# Reading mutations in a minibinder against the DNA polymerase III chi subunit

The target is the chi subunit of DNA polymerase III from Acidithiobacillus.

Target sequence: MPVASFYTLPPTLLTAHEQRRGMCRVIAKVWQVMGEADILCPDTEAGQTLDDLLWTFQAGAFVPHARGAGEPVRIHENGAWPLQGKALVLCGLDKLPAPLPPCERLIDFIPVAEQLRGFARERYRQLKNAGFTMQVHPLEA

Starting binder sequence: PTIFERQRAKAQIVLARAKAAGDPTASENLERLLAQIDLAEARAQELEGVDPELAQSLAENMKVFAREFLKLFPDYVGNVLDDDND

In silico complex, binder last:
């Protein structure tokens, strides 16, 4: 059964930059546990920002990544989603991909901003209705 | 030599030792490190004219990361990390 894990961003992460650094820590954990990840970003700017941040978010952290194919952590942009994935990480998407690529695990984030939380609640509802086992965790600051 | 050239040279020495020992797991991991050094170098070069502080941060973080990664191979690392004022 596929598992969906939602990480709640703490309100102490005040800026988008700090929130993205938190997301990178979760991505590093996914890499360490699962050996690969497919990260879904809404656009090229978001993808490049995340790519750069994965180099710098934590001194000494090894997350072998690239935009596109070639590395085990892969950043996908602009609706160019993989056909399937072991671990899918949703970074900054308002709505789930349609269709959702098959996966063993889906990692998502509950944002701080109230308007964006509405989108996160709908993604949660859709994944639950699609048969995912649902988990919610605090994101460590 | 640049930060990237120094770390590449160290990784290549450790990789050669792993290959000579016939250790495919270590060899594959060290080839992954070399690929990441190349990717970081290419990105830092793109950033030099746009965001030189970020380019420097990528280089410095890659150095720290490469050093810690090489320590995972104690059978092959030898003394390549002993000259650490690069």
């Amino acid at each position: 059964m596929p598992v969906a894990s939602f990480y709640t961003l703490p309100p102490t992460l005040l800026t988008a930059h700090e929130q993205r650094r938190g997301m990178c820590r979760v991505i590093a954990k996914v890499w360490q546990v699962m050996g690969e990840a497919d990260i879904l970003c809404p656009d090229t700017e978001a993808g490049q920002t995340l790519d750069d941040l994965l180099w710098t978010f934590q001194a000494g952290a090894f997350v072998p990544h690239a935009r596109g194919a070639g590395e085990p952590v892969r950043i996908h942009e602009n609706g160019a989603w993989p056909l399937q994935g072991k671990a899918l990480v949703l970074c900054g998407l308002d709505k789930l991909p349609a269709p959702l690529p098959p996966c063993e695990r889906l990692i998502d984030f509950i944002p701080v901003a109230e308007q964006l939380r509405g989108f996160a609640r709908e993604r949660y509802r859709q994944l639950k209705n699609a048969g995912f086992t649902m988990q919610v965790h605090p994101l460590e600051a | 030599p640049t930060i990237f050239e120094r770390q590449r040279a160290k990784a290549q020495i450790v990789l050669a030792r792993a290959k000579a020992a016939g250790d495919p797991t270590a060899s594959e991991n060290l080839e992954r490190l070399l690929a990441q050094i190349d990717l970081a170098e290419a990105r830092a070069q793109e950033l030099e004219g746009v965001d030189p502080e970020l380019a420097q941060s990528l280089a410095e973080n890659m150095k720290v990361f490469a050093r810690e990664f090489l320590k995972l191979f104690p059978d092959y690392v030898g003394n390549v990390l002993d000259d650490d004022n690069d």

Binding has not been measured, and every structure and outcome described here is a computational prediction.

## 1. R43->K/F65->Y

In the starting binder, our first reference, R43 lies against target Q48 and forms a salt bridge with target D52, while F65 rests on target G60 and F62. What do two conservative mutations, R43->K/F65->Y, do?

Result: The candidate is expected to be a much weaker binder and cannot be placed reliably on the target. Lysine's shorter reach or tyrosine's added hydroxyl could be responsible.

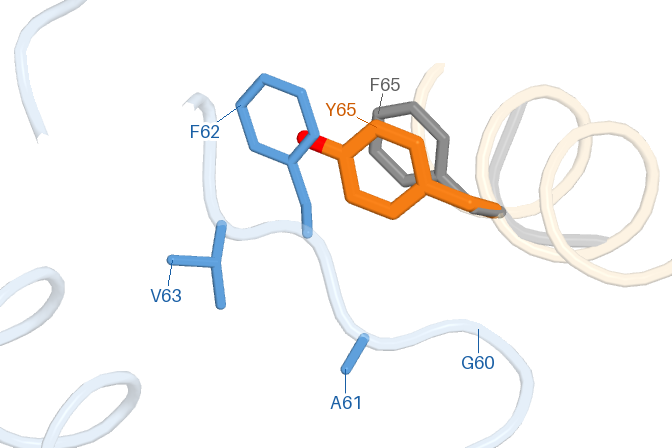
Binder F65->Y, overlaid on the reference pose near target G60, A61, F62 and V63, with the old side chain gray, the new one orange and target residues blue. In every panel, a dashed line is a polar contact in that particular model; some don't hold up in repeat predictions, and the text doesn't count them.

## 2. S57->L

Binder S57, on helix 3, only grazes target T56. What happens when S57->L puts a larger, nonpolar side chain there?

Result: This is a predicted loss. Leucine meets target T56, and binder N61 gains a hydrogen bond to that residue's backbone, but binder L58 loses touch with it. One contact may simply be displacing another.

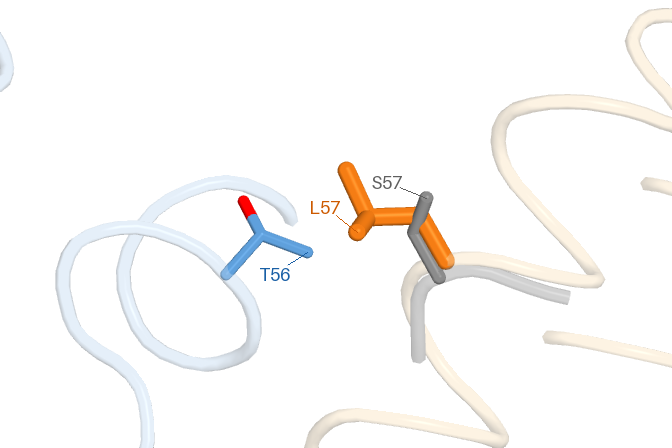
Binder S57->L beside target T56.

## 3. L58->I

Binder L58, also on helix 3, sits against W55 and T56 in a target helix. Does L58->I, a change of shape without a change of size, matter?

Result: It brings a large predicted gain, and the candidate becomes the reference. I58 touches target W55 but no longer T56, so the contacts alone do not explain the improvement. Branching closer to the backbone may fit the tryptophan better.

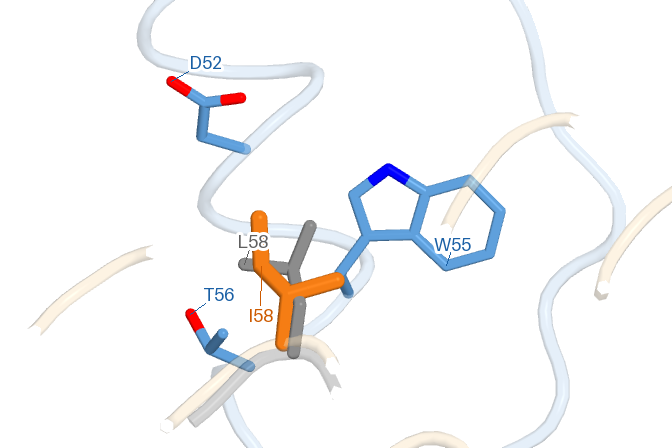
Binder L58->I with target D52, W55 and T56.

## 4. Q36->M/L39->N

On binder helix 2, Q36 touches target W55, F62 and P64 and hydrogen-bonds to target E71 and the H65 backbone. Binder L39 lies against target W55 and E71. How does Q36->M/L39->N fare?

Result: A large predicted loss follows, with no dependable binding pose. Methionine cannot reproduce glutamine's hydrogen bonds, and asparagine offers the tryptophan less nonpolar surface, so either mutation could contribute.

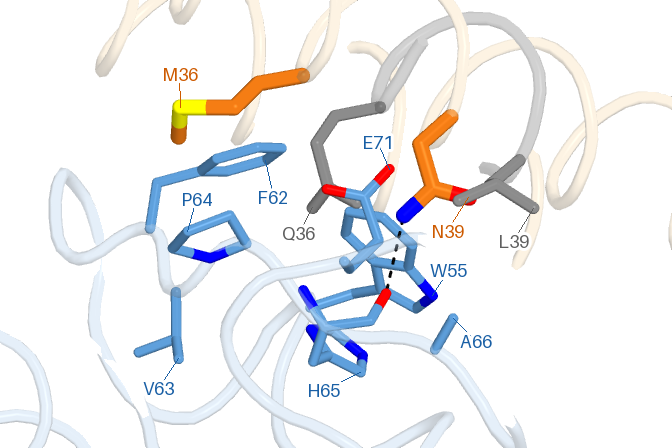
Binder Q36->M/L39->N with target W55, F62, V63, P64, H65, A66 and E71.

## 5. R32->I/R43->T

Binder R32 rests on target F62, P64 and P72. Farther along helix 2, R43 touches target Q48 and pairs with target D52. What comes of replacing both arginines through R32->I/R43->T?

Result: Binding is expected to be much weaker, and the binder's placement becomes uncertain. Removing the salt bridge is a plausible cause, although this pair does not isolate it.

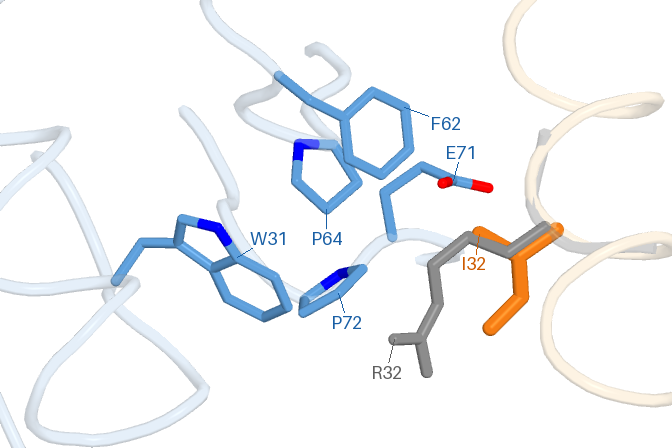
Binder R32->I, overlaid on the reference pose near target W31, F62, P64, E71 and P72.

## 6. R32->I/A35->R

Binder A35 hardly reaches target E71, while R32, a turn away, contacts target F62, P64 and P72. What if R32->I/A35->R shifts the arginine along the helix?

Result: This candidate is expected to be a stronger binder and becomes the reference, retaining I58. R35 forms a salt bridge with target E71, I32 touches target P64 and P72, and binder L33 now meets target F62. The charge pair may help, though neither mutation can be credited alone.

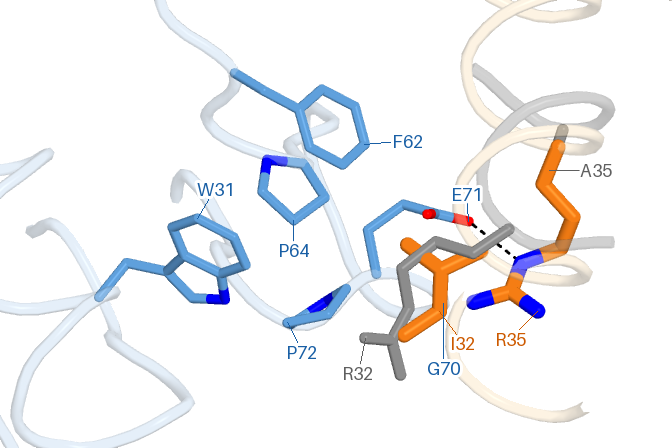
Binder R32->I/A35->R with target W31, F62, P64, G70, E71 and P72.

## 7. S57->E/F65->D

Binder S57 skims target T56, and binder F65 now covers target W55, G60 and F62. How does the interface take two acidic residues, S57->E/F65->D?

Result: Predicted binding is about the same, so the reference stays. E57 touches target T56, while D65 contacts target G60 and F62 and hydrogen-bonds to the glycine's backbone. Binder M62 also reaches target W55. These contacts may offset the missing ring.

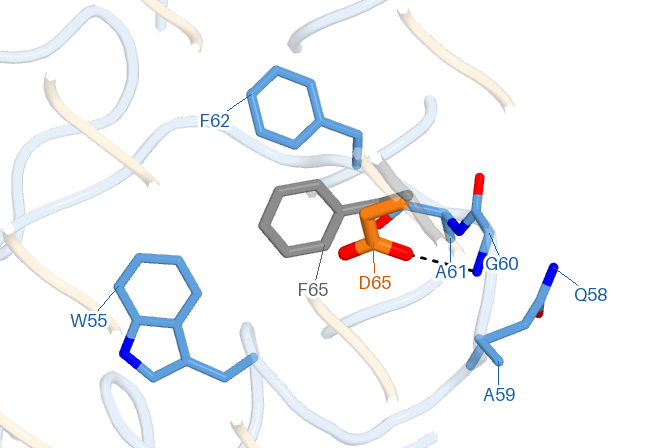
Binder F65->D with target W55, Q58, A59, G60, A61 and F62.

## 8. R35->L/F69->W

Binder R35 pairs with target E71, and F69 on binder helix 3 leans on target F62. What is the effect of R35->L/F69->W?

Result: The pair gives a predicted loss. L35 touches target G70 and E71 without a salt bridge, and W69 meets target W31 and P64 instead of F62. Binder L33 and Q36 also leave target F62, and Q36 loses its hydrogen bond to target E71. A looser hold on either target residue could explain the outcome.

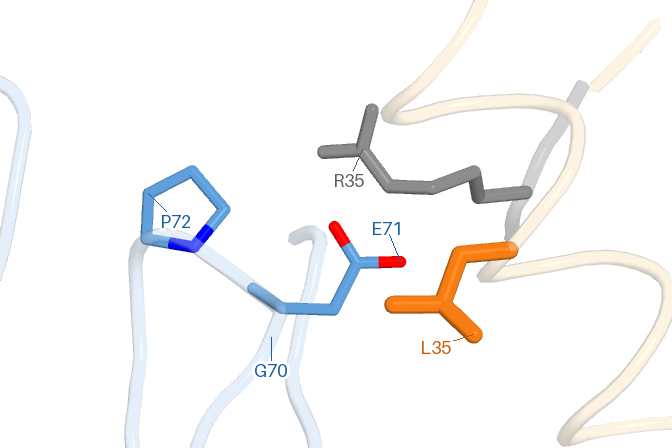
Binder R35->L with target G70, E71 and P72.

## 9. L39->K

Binder L39 spans target W55 and E71. Does introducing a positive charge through L39->K make a difference?

Result: Predicted binding hardly changes, and the mutation is not kept. K39 retains both contacts and adds target A66, but forms no salt bridge. Its hydrocarbon stem probably stands in for leucine.

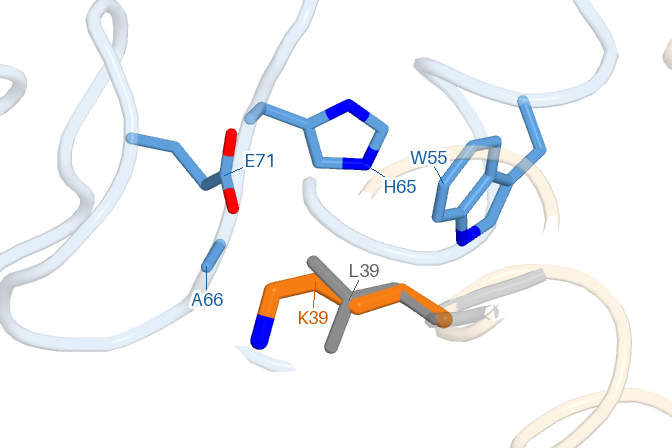
Binder L39->K with target W55, H65, A66 and E71.

## 10. I58->R/F65->P

Binder I58 and F65 both touch target W55, with F65 also on target G60 and F62. What follows from I58->R/F65->P?

Result: A much weaker binder is expected. R58 trades target W55 for a salt bridge with target D52, while P65 still touches target W55 and F62. Binder L39 and N61 lose their links to the tryptophan, and binder L54 leaves the aspartate. Disturbed packing or proline's strain on helix 3 may outweigh the new charge pair.

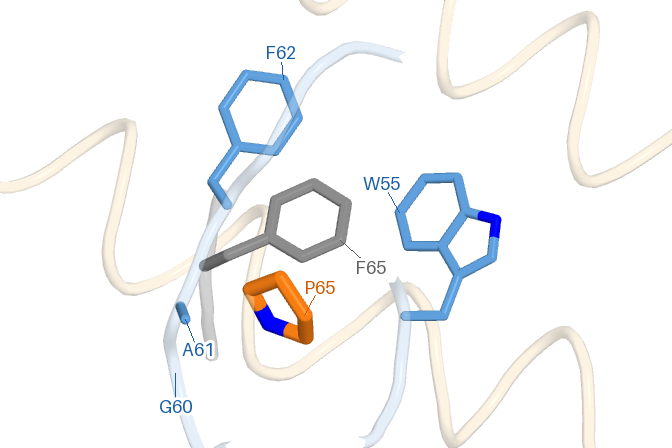
Binder F65->P with target W55, G60, A61 and F62.

## 11. I32->V

Binder I32 sits against two target prolines, P64 and P72. What does trimming one carbon with I32->V do?

Result: The candidate is predicted to bind about as well as the reference, which stays. V32 keeps only target P64, suggesting that the contact with the other proline adds little.

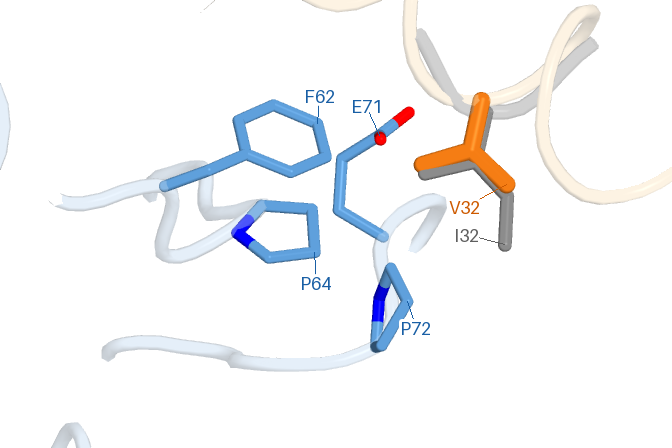
Binder I32->V with target F62, P64, E71 and P72.

## 12. Q36->L/F65->V

Binder Q36 combines contacts to target W55, F62 and P64 with hydrogen bonds to target H65 and E71. Binder F65 covers target W55, G60 and F62. How does Q36->L/F65->V compare?

Result: It is expected to be a weaker binder. L36 preserves the packing but neither hydrogen bond, V65 keeps target G60 and F62, and binder R35 packs less against target E71. Since an earlier candidate tolerates losing the F65 ring, the missing hydrogen bonds are the likelier cause.

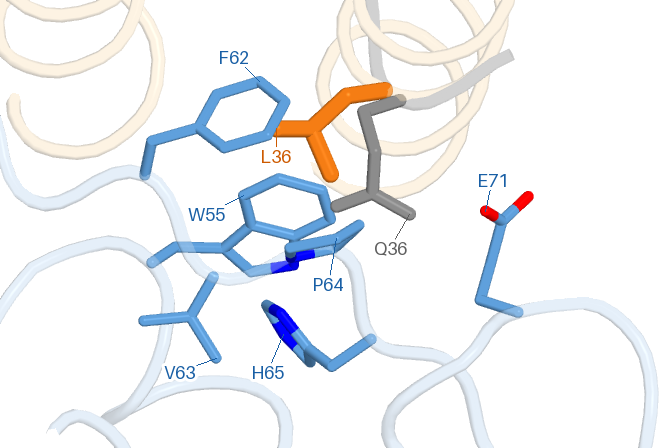
Binder Q36->L with target W55, F62, V63, P64, H65 and E71.

## 13. I32->L

Return to binder I32, resting on target P64 and P72. Does moving its branch point with I32->L change anything?

Result: Predicted binding stays roughly level, and I32 remains in the reference. Leucine touches both prolines and adds target F62. Isoleucine, valine and leucine behave alike here, so this patch appears undemanding about exact shape.

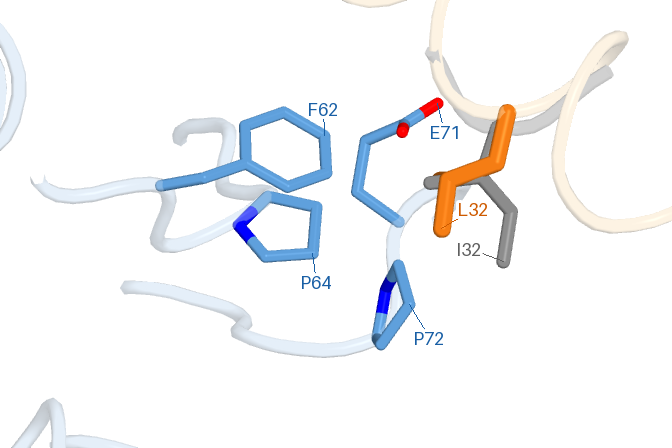
Binder I32->L with target F62, P64, E71 and P72.

## 14. L54->D

L54, on binder helix 3, lies against target D52. What happens with L54->D?

Result: The predicted loss is large. The binder adopts a different pose, in which D54 has no consistent target contact. Repulsion between the two negatively charged aspartates is a likely reason, along with the loss of leucine's packing.

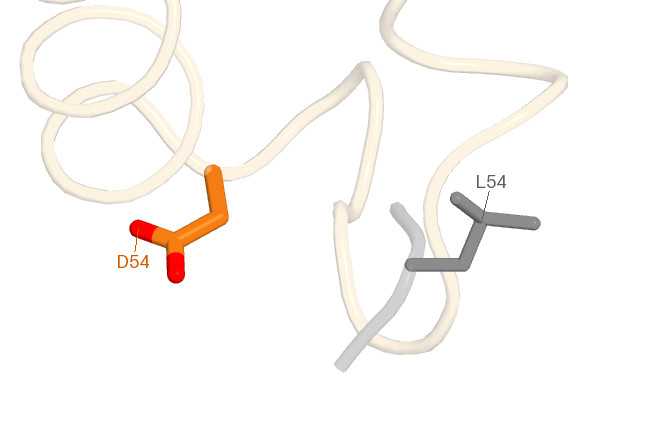
Binder L54->D, with the reference binder overlaid on the candidate's pose and no target residue near enough to draw.

## 15. R35->K/I58->V

Binder R35 forms a salt bridge with target E71, and binder I58 touches target W55. Where does R35->K/I58->V, which keeps each residue's chemical class, lead?

Result: It leads to a large predicted loss. Both contacts survive and K35 adds a hydrogen bond to the target G70 backbone, although binder L33 leaves target F62. These shifts do not readily explain so large an effect. Position 58 is already sensitive to shape, so valine may be too small, but lysine could also contribute.

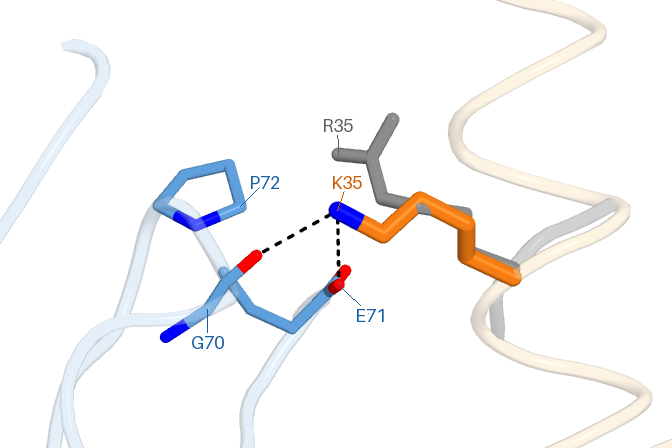
Binder R35->K with target G70, E71 and P72.

## 16. A40->K

A40, on binder helix 2, sets its methyl group against target W55. What does a long, charged side chain do here in A40->K?

Result: The candidate is expected to bind much more weakly. K40 still touches target W55 and adds a salt bridge to target D51 and a hydrogen bond to target H65. However, binder L39 loses target W55, and binder L33 loses target F62. The extra bulk probably unsettles helix 2 more than the new bonds can repay.

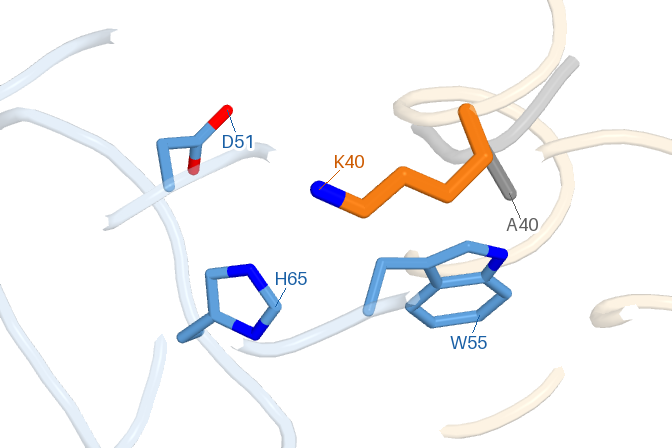
Binder A40->K with target D51, W55 and H65.

## 17. N61->T/V64->E

On binder helix 3, N61 hydrogen-bonds to the backbone of target W55 and G60 and touches target A59. Binder V64 rests on target G60. How does N61->T/V64->E turn out?

Result: A weaker binder is expected. T61 touches target W55 and T56 without either hydrogen bond, and E64 scarcely reaches target G60. Either change might carry the cost.

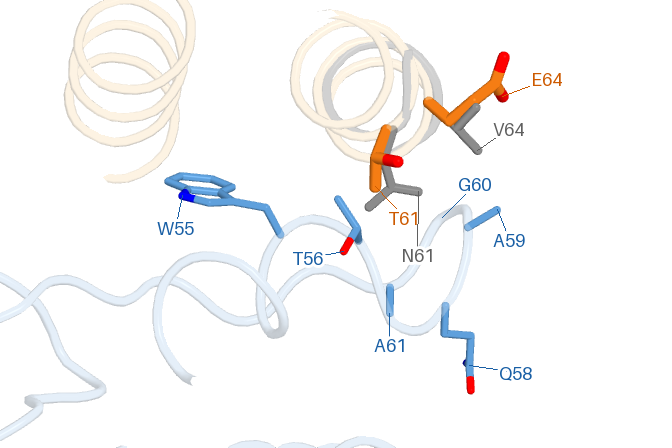
Binder N61->T/V64->E with target W55, T56, Q58, A59, G60 and A61.

## 18. N61->T

Binder N61 bridges the target backbone at W55 and G60. What does N61->T do when binder V64 is left alone?

Result: This too is a predicted loss. T61 rests on target W55 with both hydrogen bonds gone, and binder V64 slips off target G60. The single mutation is enough, probably because threonine lacks the reach and bonding geometry of asparagine's amide.

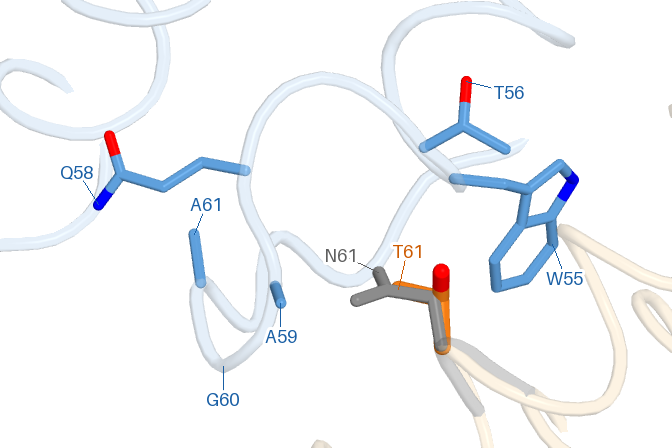
Binder N61->T with target W55, T56, Q58, A59, G60 and A61.

## 19. F65->L

The ring of binder F65 contacts target W55, G60 and F62. What if F65->L substitutes an aliphatic side chain?

Result: Predicted binding is essentially unchanged, and the reference stands. L65 touches target G60, A61 and F62, while binder M62 reaches target W55. An aromatic ring appears dispensable here.

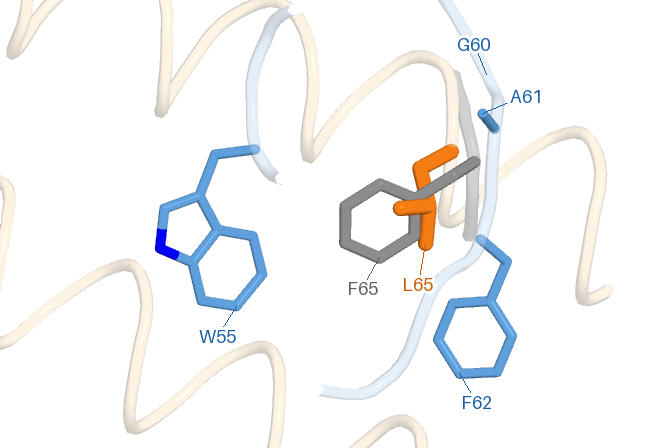
Binder F65->L with target W55, G60, A61 and F62.

## What the predictions favor

The best design is candidate 6, which carries R32->I/A35->R/L58->I. Its interface is modelled with confidence, and it is expected to be a much stronger binder than the start.

Final binder sequence: PTIFERQRAKAQIVLARAKAAGDPTASENLEILLRQIDLAEARAQELEGVDPELAQSIAENMKVFAREFLKLFPDYVGNVLDDDND

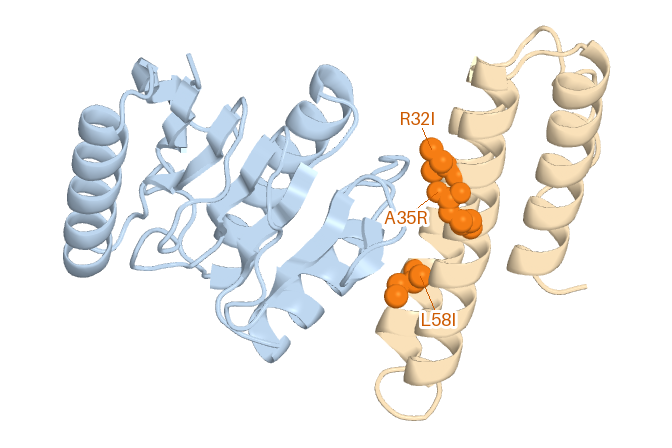
The final complex, with the target pale blue, the binder pale orange and the side chains that differ from the start shown as orange spheres.

The predictions favor close packing of binder helices 2 and 3 around target W55 and the loop residues F62 and P64. Isoleucine is the best residue tried at binder position 58, and position 40 favors a small alanine over lysine. Binder Q36 and N61 supply amides that bond to the target backbone, with the evidence more direct for N61.

Around this core, the favored design pairs binder R35 with target E71 and binder R43 with target D52, although neither arginine is tested alone. Other binder positions are more forgiving: 32 accepts isoleucine, valine or leucine, 39 accepts leucine or lysine, and 65 accepts phenylalanine or leucine, or aspartate alongside S57->E.

The predictions argue against an acid at binder position 54, a long side chain at 40, leucine at 57 and removal of either amide. Proline within helix 3 is also suspect. Added contacts, even salt bridges, bring no predicted gain in the candidates that disrupt the packing around target W55.